# Shaping a nanobody against an ABM domain-containing protein

The target is an ABM domain-containing protein from an Actinomycetes bacterium.

Target sequence: MSEPIVFISHHRVKPGKAEELKPLIAEIWSAMKTEKPRTLMNLAYVNEEGTEVAFMHAFADIEAMQLHWQGADERAQQAYEYIEPIRFEIYGAAGEQIVGGMRAEAAGGGATLTLWSEFVGGFLRLAPG

Starting nanobody: QVQLQESGGGLVQAGGSLRLSCAASGGTSTIYAMAWFRQAPGKAREFAAGITMLLGRTDYEDSVKGRFTISRDNAKNTMYLQMNSLKPEDTAVYYCAAATITKYFRLRDLGGYDYWGKGTQVTVSS

This is the structural model for those sequences.
Amino acid sequence: MSEPIVFISHHRVKPGKAEELKPLIAEIWSAMKTEKPRTLMNLAYVNEEGTEVAFMHAFADIEAMQLHWQGADERAQQAYEYIEPIRFEIYGAAGEQIVGGMRAEAAGGGATLTLWSEFVGGFLRLAPG
Amino acid sequence: QVQLQESGGGLVQAGGSLRLSCAASGGTSTIYAMAWFRQAPGKAREFAAGITMLLGRTDYEDSVKGRFTISRDNAKNTMYLQMNSLKPEDTAVYYCAAATITKYFRLRDLGGYDYWGKGTQVTVSS
């Protein structure tokens, strides 16, 4: 079994934008359920204070992750009116193109990128047994 | 080996518009950011506008904000700079730059770009 790839990002919500952000994200994430059939996890959560949003994605392999990144620039342009990136985290072997691209994205906006490249163990389960 | 070719420069009256293009070829899947720098006579080469290739994040030097728009077409490996409301102080050679190394990269920093075009002259008459 290939090791899964997980991408987690954290964004600051711009002042006064939290209530507009939530329905926008719900709409974008809902559309991706059909458009990105190989994305295993595509979740968004807002923190208790409404000041940060976290996005979480999981993929079985690099190809699935690459397919998810198609159209990401358009989705990011919609979202960046409401949020600013803080931290990006990549778990697993995402490949040189995505890692290099995300380093440039982090550097361009004052955000950080952390690579968690050594798999220690675990599993993904789509439904409880 | 990445190669960059600028086009679209020329002579224009103040208040006019130009659109610069930068076509990239060779190894383009390793380009992580692109930018326009400009060099006026007797001055240092300065950042004008930059764009990240994966998510399209843009940044602009303060004096061009609202007048210049950077964009890209990844299918054609081409970056554009739409320059509106041009002023005589925008007169410069405009250079396309690409970054393929990102470890210490900063979008505005000239030293972060490892490939450069030959430049295209923009002259804005008063």
């Amino acid at each position: 079994m290939s090791e899964p790839i997980v991408f987690i990002s954290h964004h600051r919500v711009k002042p006064g934008k939290a209530e507009e952000l939530k329905p926008l994200i719900a709409e974008i994430w809902s559309a991706m359920k059909t458009e990105k059939p190989r994305t295993l996890m595509n979740l968004a959560y807002v923190n208790e204070e409404g000041t940060e949003v976290a996005f979480m994605h999981a993929f079985a392999d690099i190809e699935a992750m690459q397919l998810h990144w198609q159209g990401a620039d358009e989705r990011a342009q919609q979202a960046y009116e409401y949020i600013e990136p803080i931290r990006f985290e990549i778990y697993g072997a995402a490949g040189e193109q995505i890692v290099g691209g995300m380093r440039a994205e982090a550097a361009g906006g004052g955000a950080t990128l952390t690579l968690w490249s050594e798999f220690v163990g675990g599993f993904l389960r789509l439904a409880p047994g | 080996q990445v190669q960059l070719q600028e086009s679209g420069g020329g002579l224009v009256q103040a208040g006019g518009s130009l659109r610069l293009s930068c076509a990239a070829s060779g190894g383009t899947s390793t380009i992580y950011a692109m930018a326009w720098f400009r060099q006026a006579p007797g001055k240092a080469r300065e950042f004008a506008a930059g764009i990240t290739m994966l998510l399209g994040r843009t940044d602009y030097e303060d004096s061009v904000k609202g007048r210049f728009t950077i964009s890209r077409d990844n299918a054609k490996n081409t970056m554009y700079l739409q320059m509106n409301s041009l002023k005589p102080e925008d007169t410069a050679v405009y250079y396309c730059a690409a970054a393929t190394i990102t470890k210490y990269f900063r979008l505005r920093d000239l030293g972060g770009y490892d490939y450069w075009g030959k430049g295209t002259q923009v002259t804005v008459s008063s």

The site is mostly helical. One target stretch runs from Trp69 to Tyr80 and another from Glu96 to Gly109, where glycines and alanines surround Met102 and Glu105. Of the nanobody's binding loops, CDR2 touches both stretches, while CDR1 and CDR3 lie along the second. Numbering is sequential along each chain and follows no antibody scheme.

All structures here, and all judgments of whether binding rises, falls or holds, come from computation rather than measurement. Each trial mutates the best nanobody so far, the current lead, which changes only when a variant improves on it.

## CDR2 and the surface around target Glu105

Trial 1 changes leucine 54 to phenylalanine and leucine 55 to lysine. Both leucines lie against target Met102 and Glu105, with Leu54 also reaching Trp69 and Gly101, and Leu55 reaching Ala72. The pair is predicted to diminish binding sharply, and no reliable pose emerges. Burying lysine's charge may be costly, but the two effects cannot be separated.

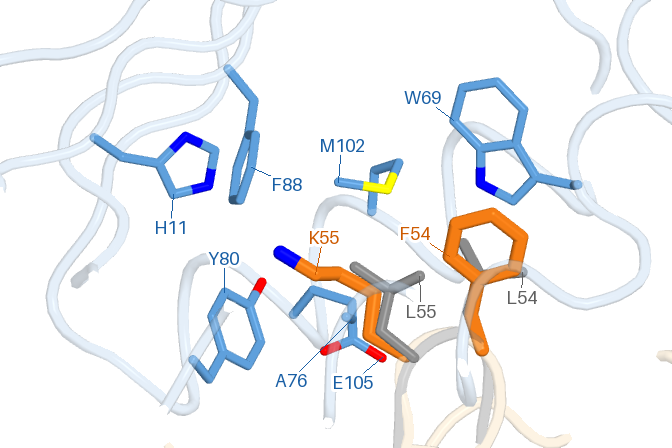
Leucine 54 to phenylalanine and leucine 55 to lysine, overlaid on the earlier pose, with old side chains gray, new ones orange, and target residues including Trp69 and Met102 blue. These views use one predicted model apiece and draw its polar contacts as dashes; the text goes by what most predictions agree on, which may be fewer bonds.

Trial 2 takes leucine 54 to alanine, beside target Trp69, and threonine 102 to serine, where CDR3 meets target Arg103 and Ala104. The prediction is strongly deleterious, with an uncertain pose. Both mutations remove nonpolar carbon, so lost packing is a plausible cause.

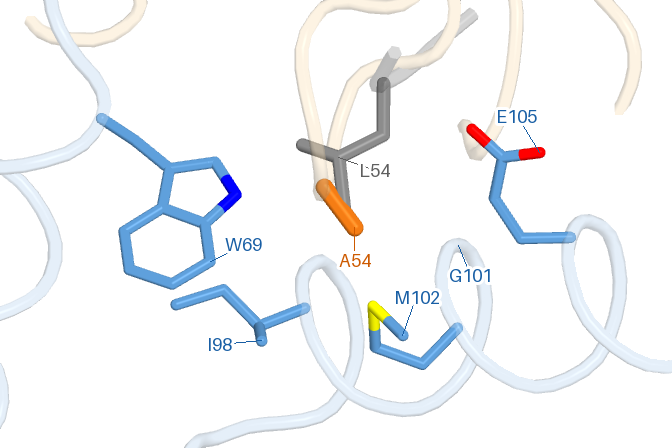
Leucine 54 to alanine, beside target Trp69, Gly101 and Met102.

In trial 3, threonine 52 to histidine replaces a hydrogen-bond partner of target Glu105, and leucine 55 to valine shortens the side chain against target Ala72 and Met102. Together they are predicted to diminish binding greatly. The nanobody cannot be placed reliably; perhaps histidine fails to mimic the small hydroxyl, or valine lacks reach.

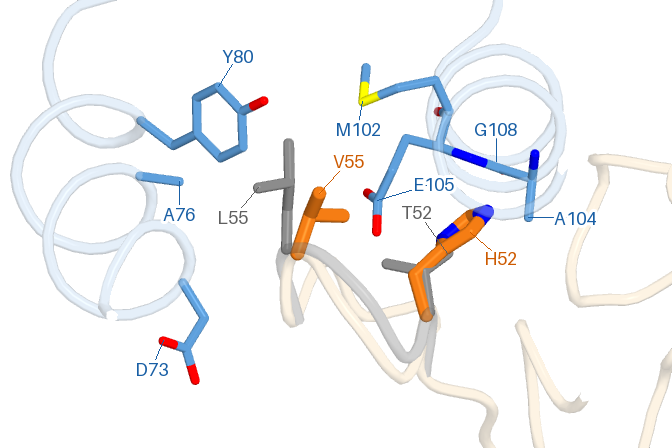
Leucine 55 to valine and threonine 52 to histidine, overlaid on the earlier pose near target Met102 and Glu105.

## CDR3 beside target Ala104

Trial 4 mutates phenylalanine 105 to proline, replacing a ring that rests on target Ala104. This is predicted to be deleterious. Proline only grazes the helix, and nanobody Thr102 also loses its contact with Ala104, suggesting that proline's constrained backbone disturbs the loop.

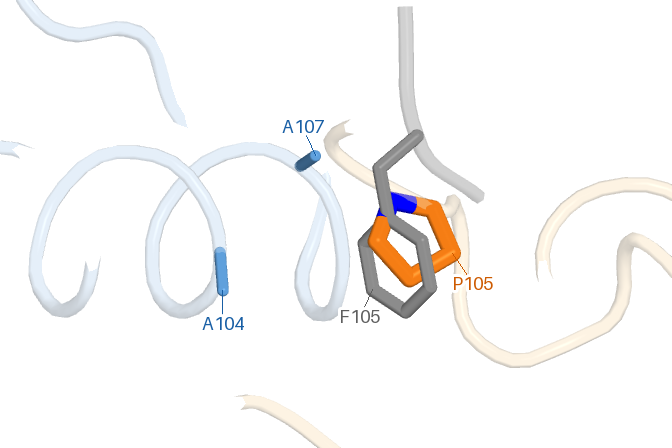
Phenylalanine 105 to proline, near target Ala104 and Ala107.

Trial 5 changes threonine 102 to asparagine, next to target Arg103 and Ala104. It is predicted to diminish binding. Asparagine merely brushes Arg103, although nanobody Thr52 picks up contact with Ala104. Threonine's compact, partly nonpolar shape probably fits the helix better than an amide.

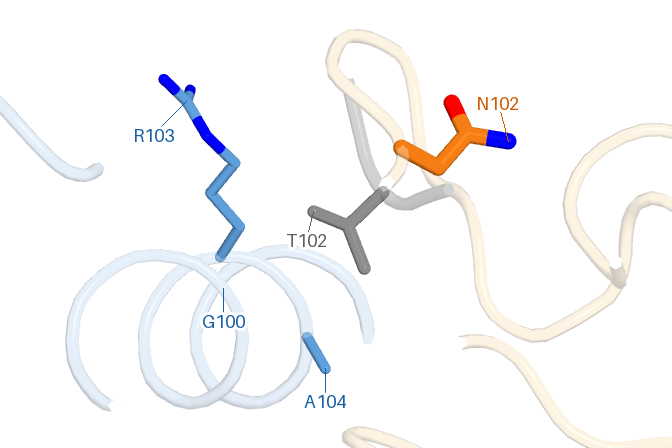
Threonine 102 to asparagine, with target Gly100, Arg103 and Ala104.

## CDR2 across the helical stretches

Trial 6 combines threonine 52 to asparagine, leucine 55 to tryptophan, arginine 57 to leucine and threonine 102 to tyrosine. The old residues' target contacts include Glu105, Met102, Gly109 and Ala104, respectively. The set is predicted to be highly deleterious. Without a dependable pose, crowding by the larger rings is only a guess.

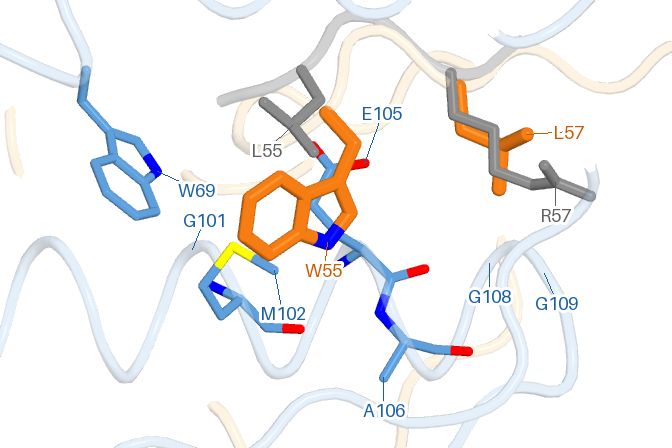
Leucine 55 to tryptophan and arginine 57 to leucine, overlaid on the earlier pose near target Met102, Glu105 and Gly109.

Trial 7 makes leucine 55 to phenylalanine and glycine 56 to arginine. The leucine touches target Ala72, Met102 and Glu105, while the glycine's backbone hydrogen-bonds to target Gln77. The pair is predicted to boost binding, giving a new current lead. Phe55 keeps leucine's contacts and adds target Ala76 and Tyr80. Arg56 keeps the backbone bond and forms a salt bridge with target Asp73, which nanobody Arg72 gives up. Broader packing and a better placed charge may both contribute.

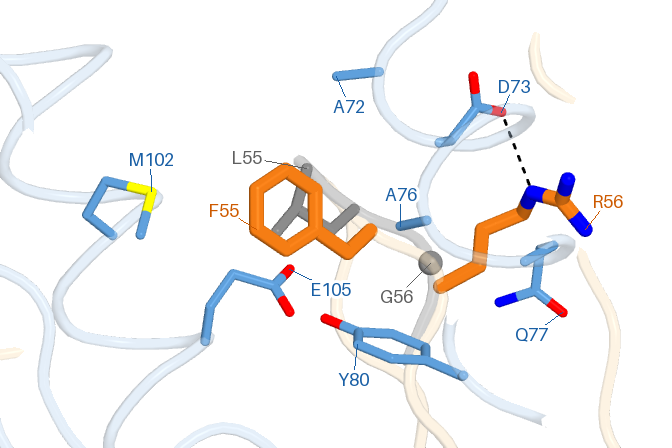
Leucine 55 to phenylalanine and glycine 56 to arginine, with target Asp73, Ala76, Gln77 and Tyr80.

Trial 8 returns phenylalanine 55 to leucine and arginine 56 to glycine, and adds phenylalanine 105 to leucine, at target Ala104, and aspartate 109 to glutamate, which has no stable contact. The combination is predicted to be neutral and is not kept. The Ala76 and Tyr80 packing and Arg56's salt bridge vanish, while Leu105 touches target Ala104 and Ala107. The CDR3 mutations seem to offset the reversions, more plausibly through Leu105, since Glu109 finds no steady partner.

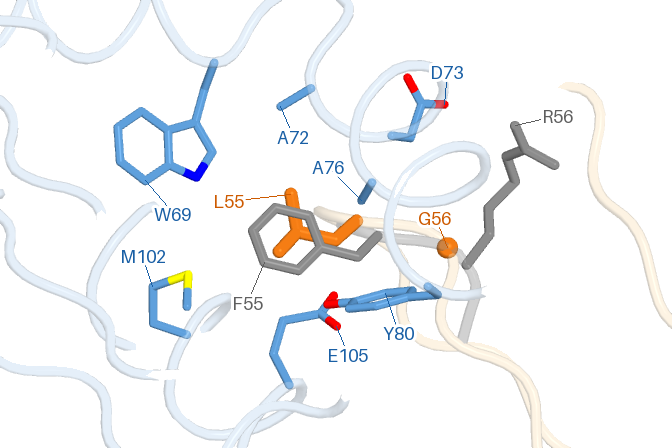
Phenylalanine 55 to leucine and arginine 56 to glycine, near target Ala72, Asp73 and Tyr80.

## The loops along the glycine-rich helix

Trial 9 changes serine 29 to glycine and tyrosine 32 to glutamate, both at target Gln97, along with threonine 52 to serine and phenylalanine 55 to tyrosine, both at target Glu105. These are predicted to diminish binding severely, leaving no trustworthy pose. Glutamate might be repelled by target Glu96, or tyrosine's hydroxyl might be awkward to bury, but neither is isolated.

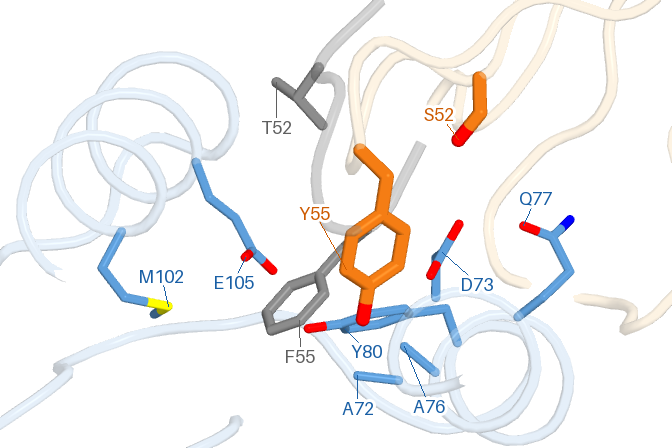
Phenylalanine 55 to tyrosine and threonine 52 to serine, near target Tyr80, Met102 and Glu105.

Trial 10 pairs threonine 100 to aspartate, at a position without lasting target contact, with phenylalanine 105 to leucine, at target Ala104. The predicted effect is strongly deleterious. Leu105 now only skims the helix, and nanobody Thr102 loses target Ala104 and a hydrogen bond to the Gly100 backbone, although nanobody Tyr104 gains target Ala107. Because trial 8 tolerates Leu105, suspicion falls on Asp100, which makes no steady contact but may reshape the loop.

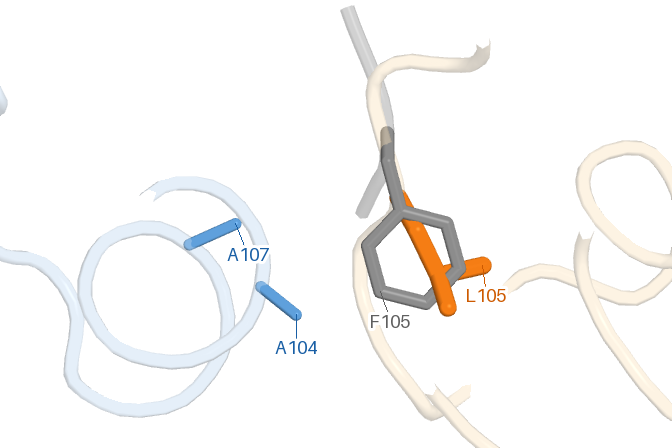
Phenylalanine 105 to leucine, beside target Ala104 and Ala107.

Trial 11, phenylalanine 105 to tyrosine, adds a hydroxyl to the ring on target Ala104. The mutation is predicted to diminish binding. The ring shifts to target Arg103, and nanobody Thr102 loses the same two contacts as in trial 10. The longer, more polar side chain may pull CDR3 out of place.

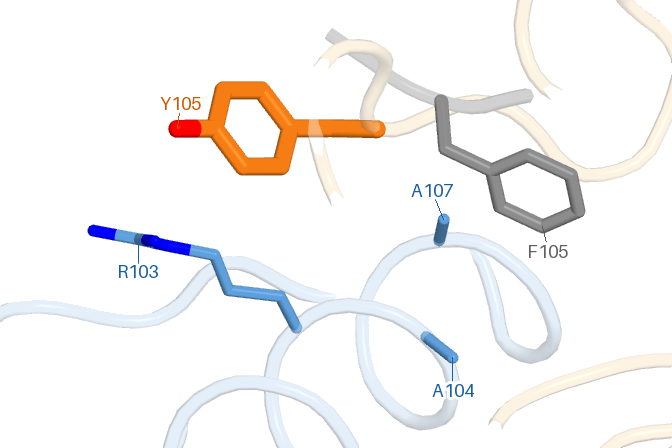
Phenylalanine 105 to tyrosine, with target Arg103, Ala104 and Ala107.

## From target Trp69 to the edges of the site

Trial 12 makes leucine 54 to phenylalanine alone, amid target Trp69, Gly101, Met102 and Glu105. It is predicted to be beneficial and joins the current lead. Phe54 trades Met102 for target Ile98 and gains a backbone-to-backbone hydrogen bond with target Asp73, probably seating the loop more snugly. This points to lysine as the likelier problem in trial 1, though the background differs.

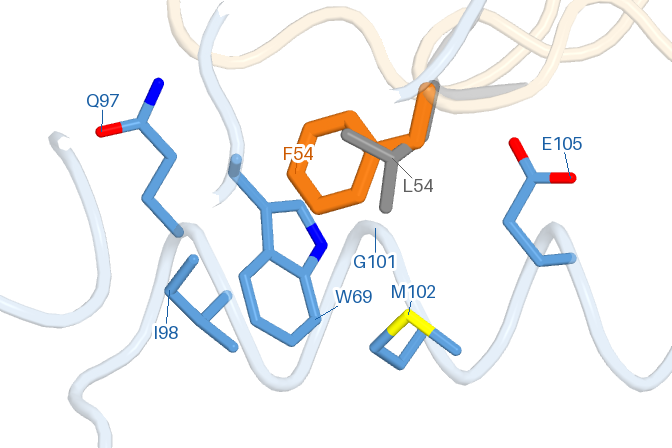
Leucine 54 to phenylalanine, among target Trp69, Ile98 and Gly101.

Trial 13 mutates leucine 107 to phenylalanine, over target Gly108. The change is predicted to be deleterious. The ring finds no additional partner, while nanobody Arg57 loses target Gly109 and nanobody Thr102 loses target Ala104. The added bulk may displace its neighbors, outweighing a new salt bridge from nanobody Arg56 to target Glu74.

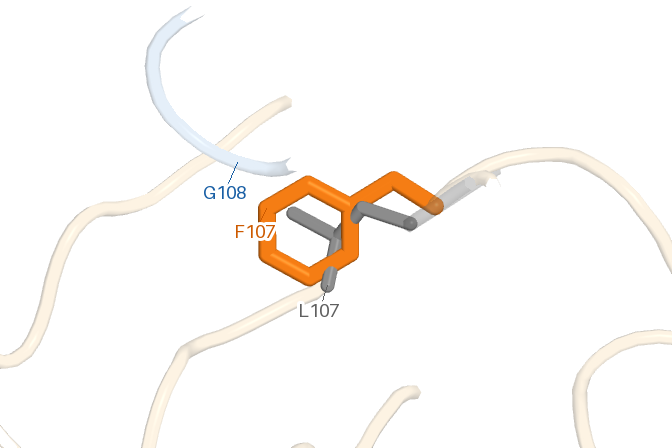
Leucine 107 to phenylalanine, beside target Gly108.

Trial 14 introduces phenylalanine 55 to tryptophan, arginine 56 to tyrosine, lysine 103 to valine and phenylalanine 105 to valine. On the target, Phe55 now also reaches Phe88, Arg56 pairs with Asp73, Lys103 grazes Arg103, and Phe105 covers Ala104. The set is predicted to diminish binding steeply, and no clear pose results. An oversized ring at 55 and the lost charge at 56 are both candidate causes.

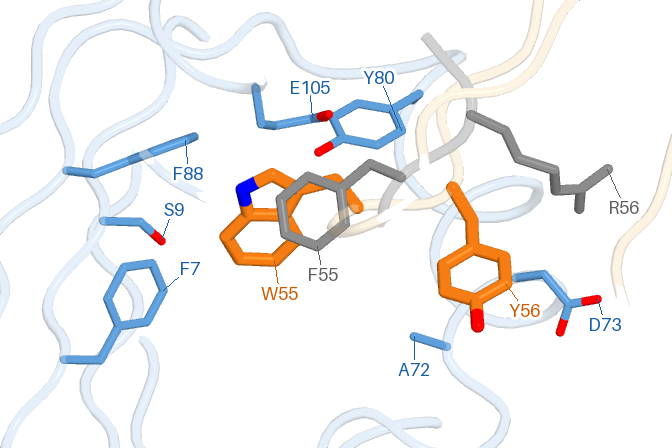
Phenylalanine 55 to tryptophan and arginine 56 to tyrosine, near target Asp73, Tyr80 and Phe88.

Trial 15 changes phenylalanine 54 to tryptophan, phenylalanine 55 to leucine, phenylalanine 105 to tyrosine and arginine 106 to glutamate. The three rings touch target Trp69, Tyr80 and Ala104, respectively, and the arginine lightly meets target Ala107. This combination is predicted to be very deleterious. Its pose is too uncertain to explain why, though Tyr105 is already unfavorable alone.

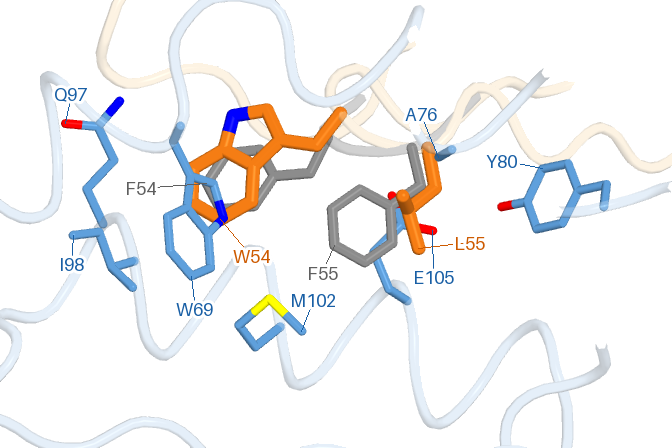
Phenylalanine 55 to leucine and phenylalanine 54 to tryptophan, near target Trp69, Tyr80 and Ile98.

Trial 16 takes tyrosine 32 to threonine. The tyrosine lies across target Gln97, Gly100 and Gly101 and hydrogen-bonds to the Glu96 backbone. Replacing it is predicted to diminish binding. Threonine keeps only the glycine contacts, and nanobody Thr102 loses target Gly100 and Arg103. Despite some new packing elsewhere, the short side chain seems unable to span the helix as the ring does.

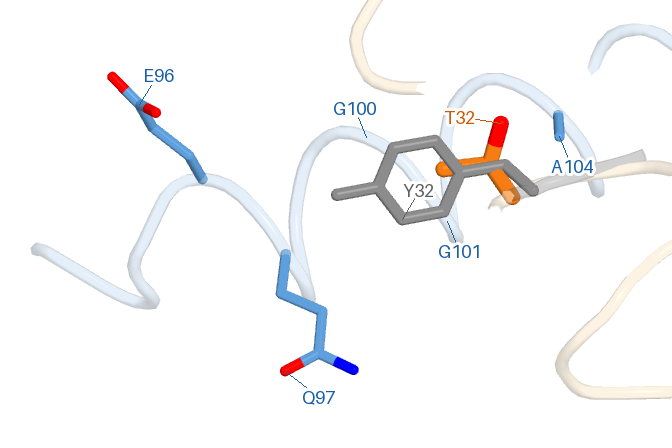
Tyrosine 32 to threonine, with target Glu96, Gln97, Gly100 and Gly101.

Trial 17 combines phenylalanine 54 to leucine, arginine 57 to tyrosine, phenylalanine 105 to leucine and leucine 107 to phenylalanine. The arginine touches target Tyr80, Pro85 and Gly109; the others meet target Trp69, Ala104 and Gly108, respectively. Together they are predicted to boost binding, and all four enter the current lead. Leu54 regains target Met102 in place of Ile98, Tyr57 adds target Gly108, and Leu105 and Phe107 each add target Ala107. Earlier single mutations favor Phe54 and Leu107, so context appears to matter: positions 57, 105 and 107 may fit the helix end as a group.

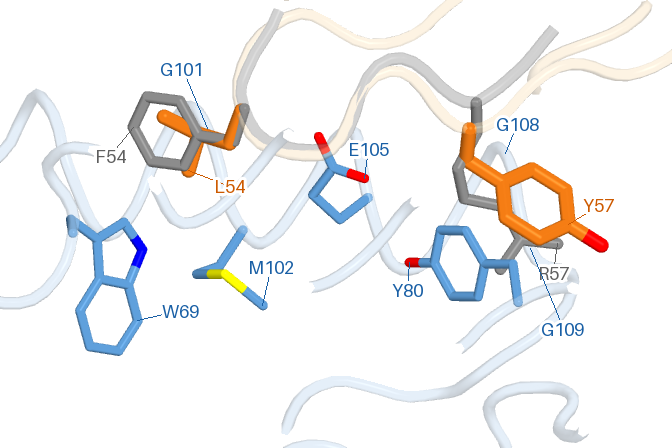
Phenylalanine 54 to leucine and arginine 57 to tyrosine, with target Trp69, Tyr80, Gly108 and Gly109.

Trial 18 changes leucine 54 to tyrosine, against target Trp69 and Met102. It is predicted to be neutral, so leucine stays. Tyr54 swaps Met102 for target Ile98 and hydrogen-bonds to the backbones of target Asp73 and Gln97. However, nanobody Phe55 loses target Tyr80 and nanobody Thr102 loses target Ala104, so gains and losses may cancel.

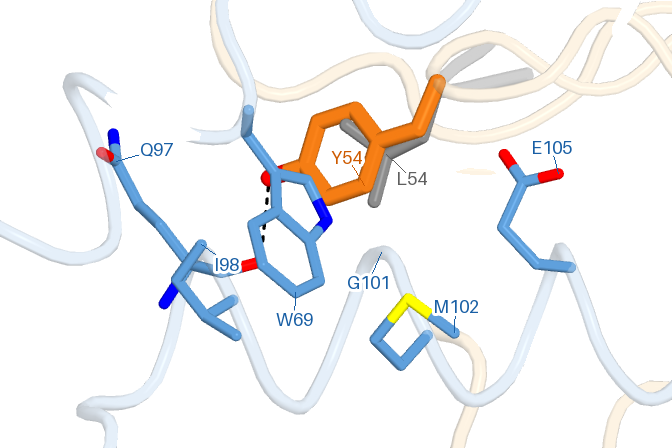
Leucine 54 to tyrosine, among target Trp69, Gln97 and Ile98.

## The whole interface

The best design comes from trial 17. Its differences from the start, Phe55, Arg56, Tyr57, Leu105 and Phe107, are together predicted to boost binding greatly, and its interface is modelled with confidence.

Final nanobody: QVQLQESGGGLVQAGGSLRLSCAASGGTSTIYAMAWFRQAPGKAREFAAGITMLFRYTDYEDSVKGRFTISRDNAKNTMYLQMNSLKPEDTAVYYCAAATITKYLRFRDLGGYDYWGKGTQVTVSS

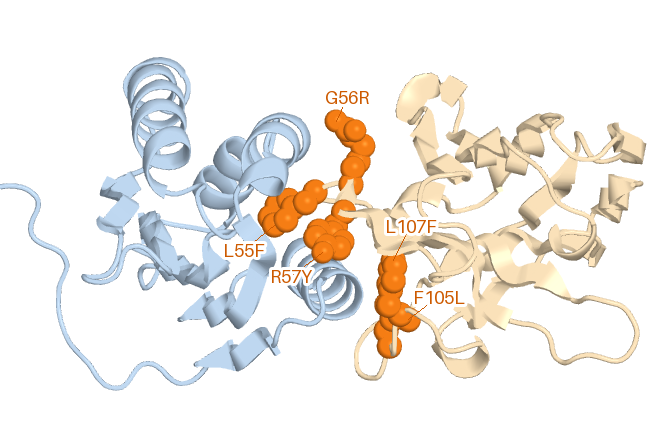
The final complex, with the target pale blue, the nanobody pale orange, and side chains that differ from the start as orange spheres.

The predictions favor a CDR2 that holds target Glu105 through Thr52 and the backbones of residues 54 and 55. Position 54 suits leucine or a single aromatic ring against target Trp69. Phenylalanine at 55, in the nonpolar patch by target Tyr80 and Met102, works alongside arginine at 56, facing acidic target Asp73 and Glu74.

Along the target's glycines and alanines, the predictions favor close packing: a long aromatic side chain at nanobody position 32, compact threonine at 102, and Tyr57, Leu105 and Phe107 together.

They disfavor Thr32, Asn102, Pro105, Tyr105, and Phe107 introduced alone. Replacing Thr52, putting tryptophan at 54 or 55, shrinking either leucine there, or adding charge at 32, 55 or 100 also looks risky, although that evidence comes only from combined mutations.